# Tuning a minibinder against a Lactobacillaceae ACT domain protein

The starting design was a 65-residue minibinder with β-strands, helical structure and connecting loops. Modelling could not place it reliably on its target, an ACT domain-containing protein from Lactobacillaceae. All structures and binding outcomes here were computed, not measured.

Target sequence: MNNYYVVDKSLLPESFSRVIEARKLLSTGKVKNVSEAVKKVGISRASYYKYKDFVYESENNKQRKAVISFLLNHRSGILSEVLNGISKTNANILTINQNIPINNMANVVISLDINNMNISVNEMMNRIRQFKDTSKVRLITIE

Starting binder: MRFRIEFELHGFETITNIDVPEDLEGKSEEEVKDYVVEKIKPAFKDESKEELKRNMEIIKVEKLN

Predicted structure:
């Protein structure tokens, strides 16, 4: 049931990229209507409607992200140790949120760009679990 | 069509959103896994698609508006 091929975009009309961009502008509310979207990206309305349901961005070309969480025993330097370990995977840390500790345990939520990781997400998660002061390591989402 | 998929993989419960050309309601678990694996495979380079499917369990499939 897969009616799609994956094709390098250098072999495709540039208008396909603009259709994708126009669709993003509409879906994120950056523009009010199709007329604004197509004017902004530089294609005709006819071209947009012709291709909008047929051209999609490959998952391999999207910025891939993961969101993880864990409980951290409140000890000097442990968060830094975990962050250093994550950095060694070549994941790019996008945000860090650490809640106020309760009973010396703090919940930490980290969002990551994983496009250039040198190991699998599963291996990264297992490494985080191996820090002595981490628990309840969770992979909240993977994009 | 866009779907939110809740699934377990290697003991981790997680979520991904996928765009697919067909309705997934009523599809077998294996068919849903095929779509999920196609999306997430780049994050699991050391595993084959078959290995990912064997270690995966679909929990919930939800159509998004």
């Amino acid at each position: 049931m897969n009616n799609y091929y994956v094709v390098d975009k250098s072999l495709l009309p540039e208008s396909f990229s603009r259709v994708i961009e126009a669709r993003k502008l509409l879906s994120t509310g950056k523009v009010k209507n199709v007329s604004e979207a197509v004017k902004k990206v530089g294609i005709s309305r006819a071209s947009y409607y012709k291709y909008k349901d047929f051209v999609y961005e490959s998952e391999n070309n999207k910025q891939r992200k993961a969101v993880i969480s864990f409980l951290l025993n409140h000890r000097s330097g442990i968060l830094s140790e975990v962050l250093n370990g994550i950095s060694k995977t070549n994941a790019n840390i996008l945000t860090i949120n650490q809640n106020i500790p309760i009973n010396n345990m703090a919940n930490v939520v980290i969002s990551l760009d994983i496009n250039n990781m040198n190991i699998s997400v599963n291996e990264m998660m297992n490494r985080i679990r191996q820090f002595k002061d981490t628990s309840k390591v969770r992979l909240i989402t993977i994009e | 069509m866009r779907f939110r998929i809740e699934f377990e993989l290697h003991g981790f419960e997680t979520i991904t959103n996928i765009d697919v050309p067909e309705d997934l309601e009523g599809k077998s678990e294996e068919e849903v896994k095929d779509y999920v694996v196609e999306k997430i495979k780049p994050a699991f380079k050391d595993e084959s698609k078959e290995e990912l499917k064997r270690n995966m369990e679909i929990i919930k499939v939800e159509k998004l508006n």

## Step 1: Y35→E and K39→L

Both replacements fell in the binder's first helix, where neither original residue had a known partner. The predicted association was weaker than for the starting design. With neither version reliably docked, no contacts could explain the difference.

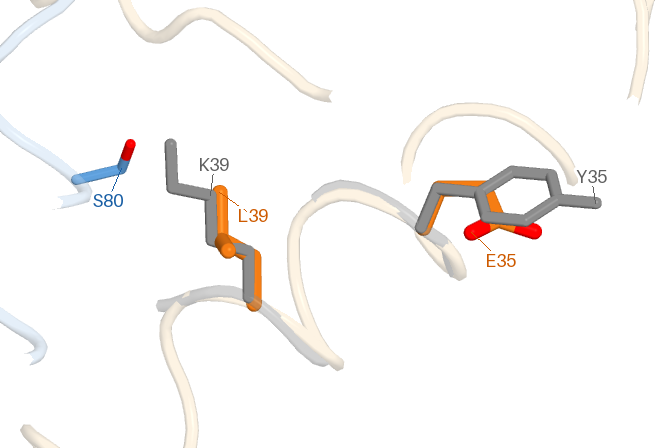
Y35→E and K39→L near target S80, with the old binder overlaid on the new pose, old side chains gray, new ones orange and target residues blue. Here and below, any dashes link polar atoms that lie close in one sampled model; the discussion ignores those that don't recur across predictions.

## Step 2: H10→Q, Y35→F and K45→N

Binder loop residues H10 and K45 and helix residue Y35 likewise had no assignable contacts. Carrying these replacements, the binder was predicted to bind worse than the starting design. Its placement remained uncertain, leaving the cause open.

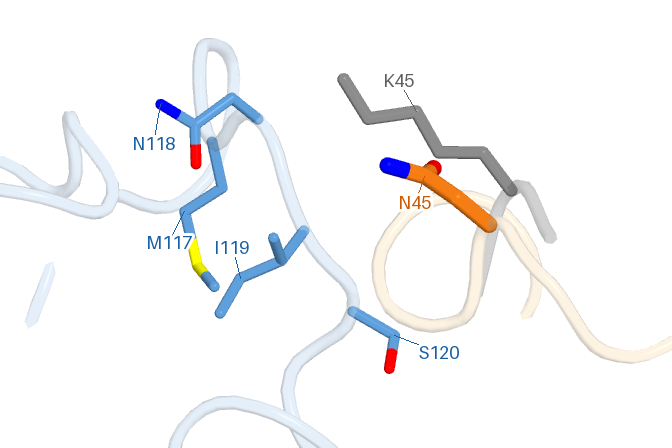
K45→N beside target M117, N118, I119 and S120.

## Step 3: A43→S and F44→Y

These replacements each added a hydroxyl where the still unplaced binder's first helix ran into a loop. The variant far outperformed the starting design in predicted binding and became the current lead.

A defined interface emerged. Binder S43 formed a backbone-to-backbone hydrogen bond with target V121, and binder Y44 nestled against target V121, N122 and I142. Tyrosine plausibly suited this mix of greasy and polar neighbors, though neither replacement could take sole credit.

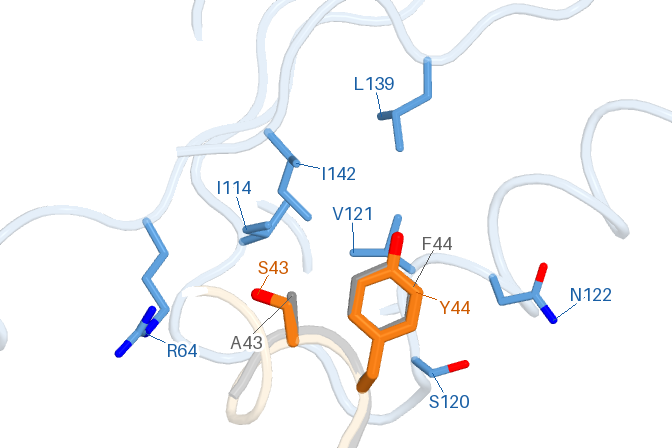
A43→S and F44→Y among target R64, V121, N122 and I142.

## Step 4: E13→Q, I15→R and Y44→L

Binder E13 had grazed target L139, I15 had paired through its backbone with target I140 and I142, and Y44 had rested against target V121, N122 and I142. The replacements made the binder far less sticky in the model than the current lead.

Its placement became uncertain. Losing the aromatic ring or putting a long, charged side chain on the paired strand could each have contributed.

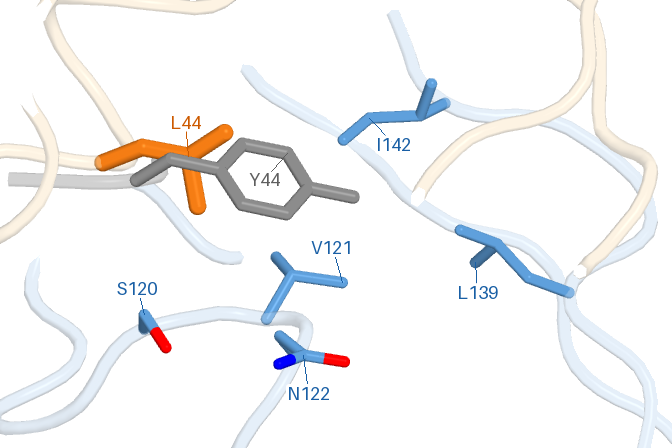
Y44→L near target V121, N122 and I142, with the variant superposed on the earlier pose.

## Step 5: N17→T

N17, on the binder's second strand, had only brushed target E143. In the model, threonine appeared to leave the binder worse at binding than the current lead. T17 made the same glancing contact, so the interface offered no explanation.

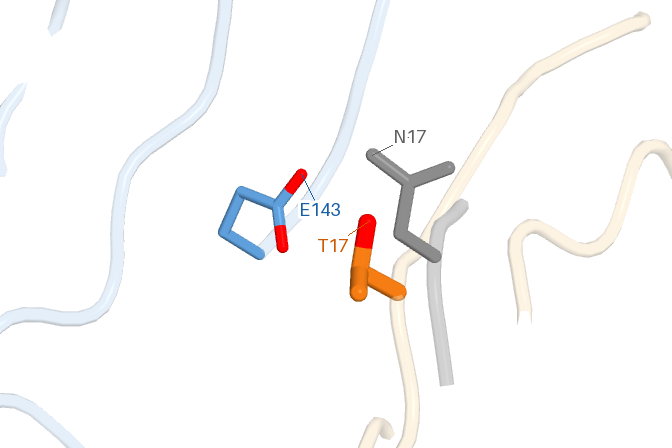
N17→T beside target E143.

## Step 6: V20→G

V20, farther along that binder strand, had made no lasting contact with the target. According to the prediction, the glycine variant bound far worse than the current lead.

It no longer docked reliably. Glycine removes hydrophobic bulk and loosens the backbone, so valine had probably supported the binder's own fold.

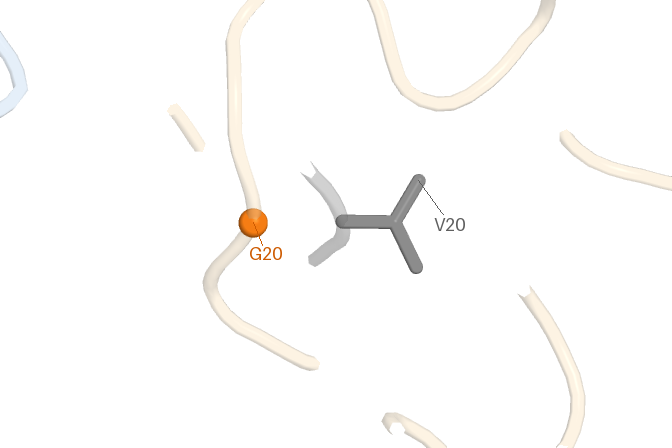
V20→G, with no target residue close enough to draw.

## Step 7: K45→F

Binder loop residue K45 had found no consistent partner on the target. With phenylalanine, the predicted association was stronger, and this variant became the current lead.

F45 lay against target loop residues I119 and S120. Hydrogen bonds also appeared from binder S43 to target R64 and from binder D46 to target S120. The ring probably covered surface that the flexible, charged lysine had left unused, steadying its neighbors.

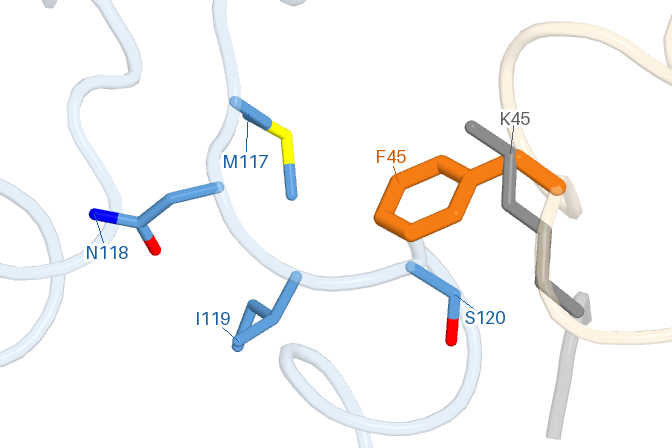
K45→F beside target M117, N118, I119 and S120.

## Step 8: G11→E and S43→T

Binder loop residue G11 had skimmed target R129, while S43 had hydrogen-bonded to target R64 and the V121 backbone. Carrying both replacements, the binder was predicted to bind far worse than the current lead.

No dependable pose remained, despite the possible attraction between glutamate and arginine. The loop may have needed glycine's flexibility, or threonine's methyl may have crowded the helix end.

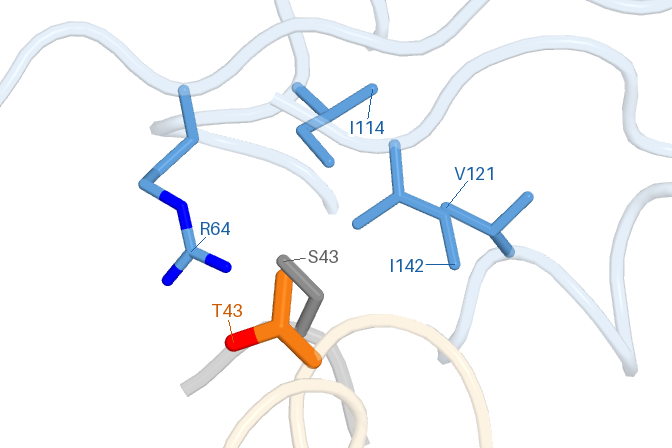
S43→T among target R64, I114, V121 and I142.

## Step 9: F12→L

F12, on the binder's second strand, had leaned against target helix residues M125 and R129. The leucine variant fell short of the current lead in predicted binding.

L12 kept the contact with target M125 but lost R129. A broad, flat ring was probably better able to span methionine and arginine together.

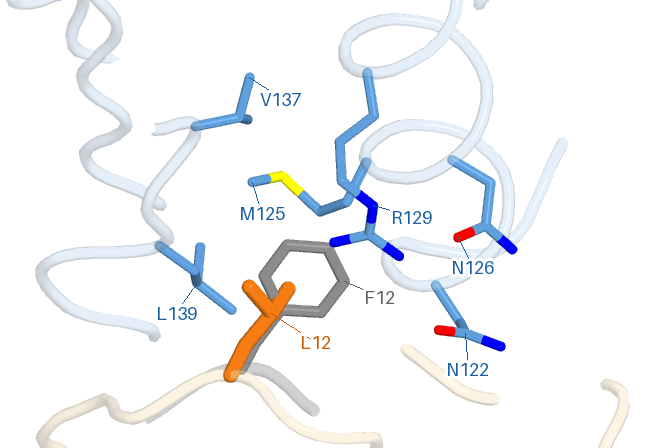
F12→L facing target M125, R129 and V137.

## Step 10: Y44→W

Binder Y44 had sat against target V121, N122 and I142. Tryptophan rendered the binder much less sticky in the model than the current lead.

The variant could not be placed with confidence. This lone replacement showed that aromatic character was not enough, presumably because the bulkier indole did not fit.

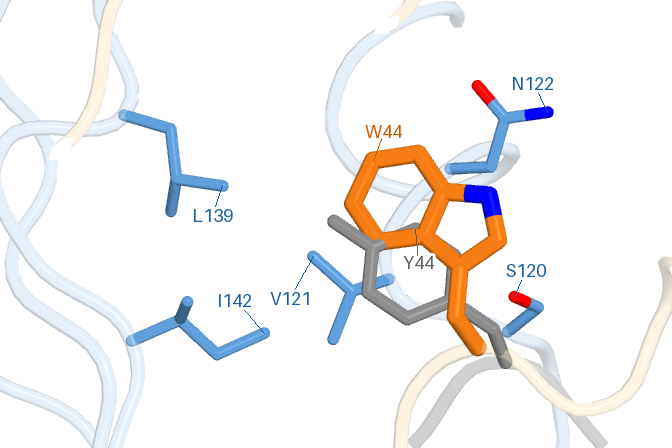
Y44→W among target V121, N122, L139 and I142.

## Step 11: T16→N, S43→L and D46→M

Binder T16 had packed against target I142 and hydrogen-bonded to its backbone. Binder S43 had bonded to target R64 and V121, and D46 to target S120. In the model, the replacements left the binder far worse at binding than the current lead.

The docking became unreliable. Leucine and methionine could not reproduce the polar side-chain bonds, and asparagine lacks threonine's strand-favoring branch, so several causes were plausible.

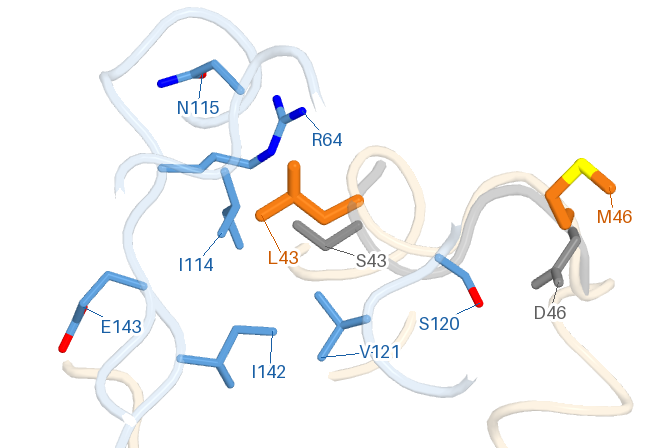
S43→L and D46→M near target R64, S120 and V121, with the variant superposed on the earlier pose.

## Step 12: F7→W and F45→Y

F7, on the binder's first strand, had lightly touched target I142, and binder F45 had covered target I119 and S120. By the prediction, this variant bound far worse than the current lead.

Its position was no longer well defined. Tryptophan may have crowded the binder's interior, or tyrosine's hydroxyl may have sat poorly against the target loop.

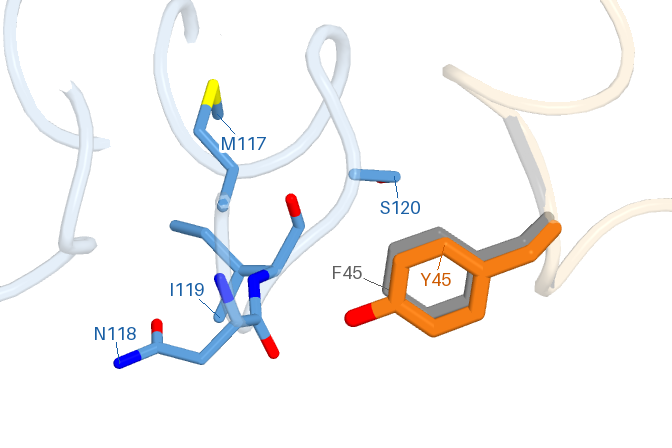
F45→Y near target I119 and S120, with the variant superposed on the earlier pose.

## Step 13: H10→N, I15→N and N17→D

Binder H10 had rested on target N122, I15 had paired with the target strand, and N17 had brushed target E143. The predicted association was far weaker than for the current lead.

No clear docking survived. Asparagine may have unsettled the strand pairing, and aspartate may have been repelled by target E143, but neither effect was isolated.

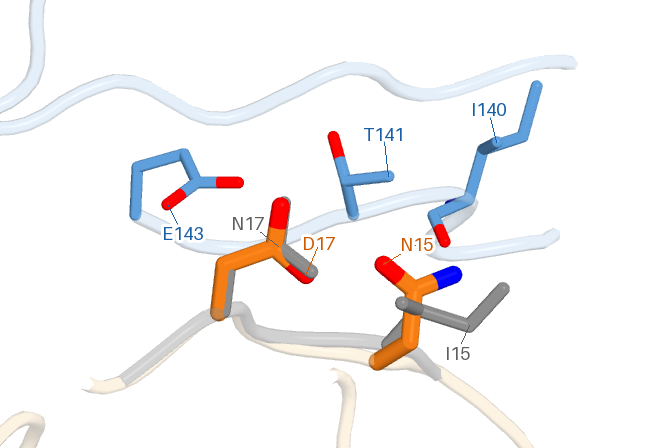
I15→N and N17→D near target I140, T141 and E143, with the variant superposed on the earlier pose.

## Step 14: I15→V

Binder I15 had made main-chain hydrogen bonds with target I140 and I142. Carrying valine, the binder was predicted to bind about as well as the current lead, which was retained.

V15 kept those bonds. Both residues are β-branched and favor strands, suggesting that backbone geometry mattered more than isoleucine's extra carbon.

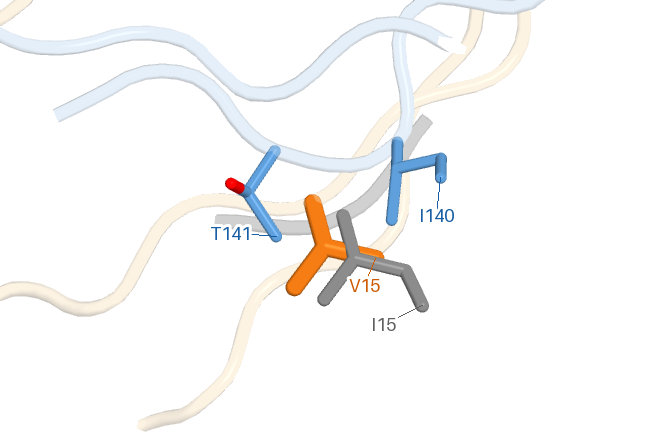
I15→V beside target I140 and T141.

## Step 15: H10→L and I40→Y

Binder H10 had lain against target N122, while helix residue I40 had just reached target I142. The variant trailed the current lead by a wide margin in predicted binding.

It lacked a trustworthy pose. Leucine may have suited the polar neighbor poorly, or tyrosine may have been too bulky between the binder's helix and strands.

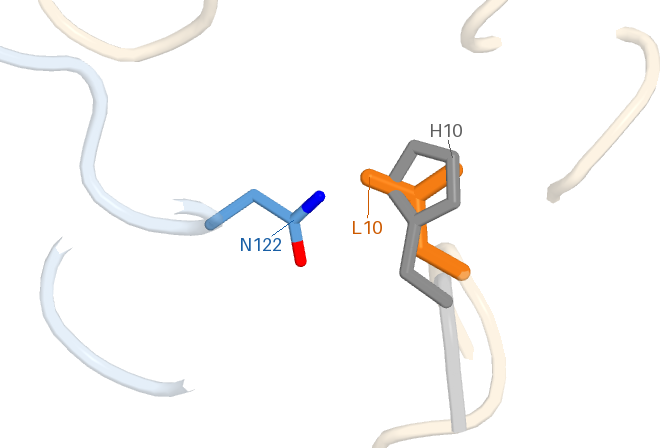
H10→L near target N122, with the variant superposed on the earlier pose.

## Step 16: F7→Y and Y44→N

Binder F7 had grazed target I142, which Y44 also contacted along with target V121 and N122. The replacements made the binder far less sticky in the model than the current lead.

Its placement was again doubtful. Asparagine probably could not fill tyrosine's space, though the new hydroxyl at binder position 7 may also have cost something.

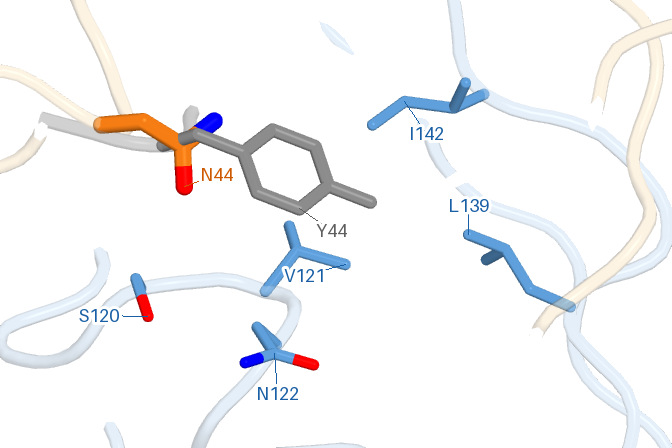
Y44→N near target V121, N122 and I142, with the variant superposed on the earlier pose.

## Step 17: F12→W, N17→T and I40→V

Binder F12 had packed against target M125 and R129, while N17 and I40 had lightly touched target E143 and I142, respectively. In the model, the replacements left the binder better at binding than the current lead, and all were kept.

Binder W12 retained both contacts, reached target V137 and hydrogen-bonded to target N122. The T17 backbone bonded to target E143, V40 still grazed target I142, and binder D46 lost its bond to target S120. Tryptophan's larger ring and NH donor offered a likely explanation, especially as N17→T alone had been unfavorable, but no variant isolated its contribution.

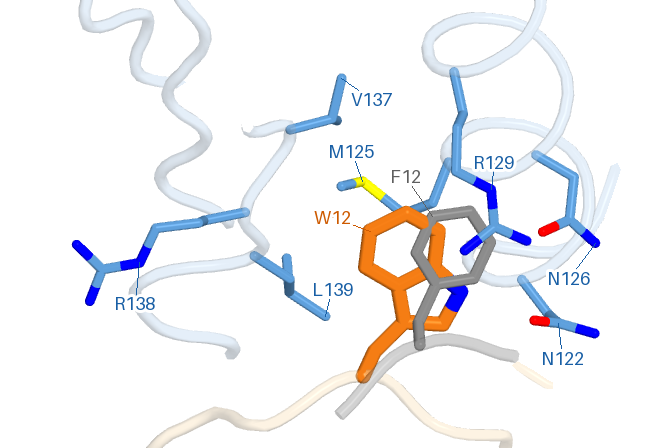
F12→W among target N122, M125, R129 and V137.

## What the target wants from a binder

The best design came from step 17 and carried F12→W, N17→T, I40→V, A43→S, F44→Y and K45→F. It had a confidently modelled interface and far better predicted binding than the start.

Final binder: MRFRIEFELHGWETITTIDVPEDLEGKSEEEVKDYVVEKVKPSYFDESKEELKRNMEIIKVEKLN

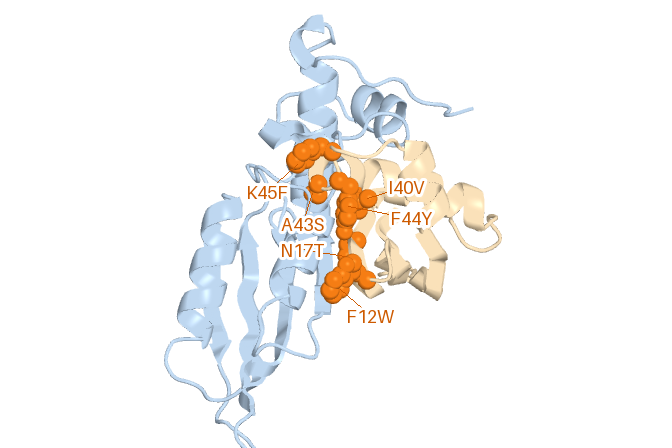
The final complex, with the target pale blue, the binder pale orange and side chains that differ from the start as orange spheres.

The predictions favored a binder strand running along target L139 to E143. Binder positions 14 to 17 carried this pairing, with isoleucine or valine at 15 and threonines at 14 and 16 bonding to the target backbone. Beside it, binder position 12 favored a broad aromatic against target M125 and R129.

At the end of the binder's first helix, the predictions favored a small serine at 43, tyrosine at 44 against target V121, N122 and I142, and phenylalanine at 45 against target I119 and S120. Binder F7, H10 and P42 added packing, and K39 formed a salt bridge with target E143. Like charges remained close, binder R2 near target K62 and binder D19 near target E59, but relieving them went untested.

The predictions argued most directly against tryptophan at binder position 44, leucine at 12 and glycine at 20, away from the interface. Combined replacements also cautioned, less conclusively, against enlarging positions 7 or 43, shrinking 44, or putting polar or charged side chains at 15.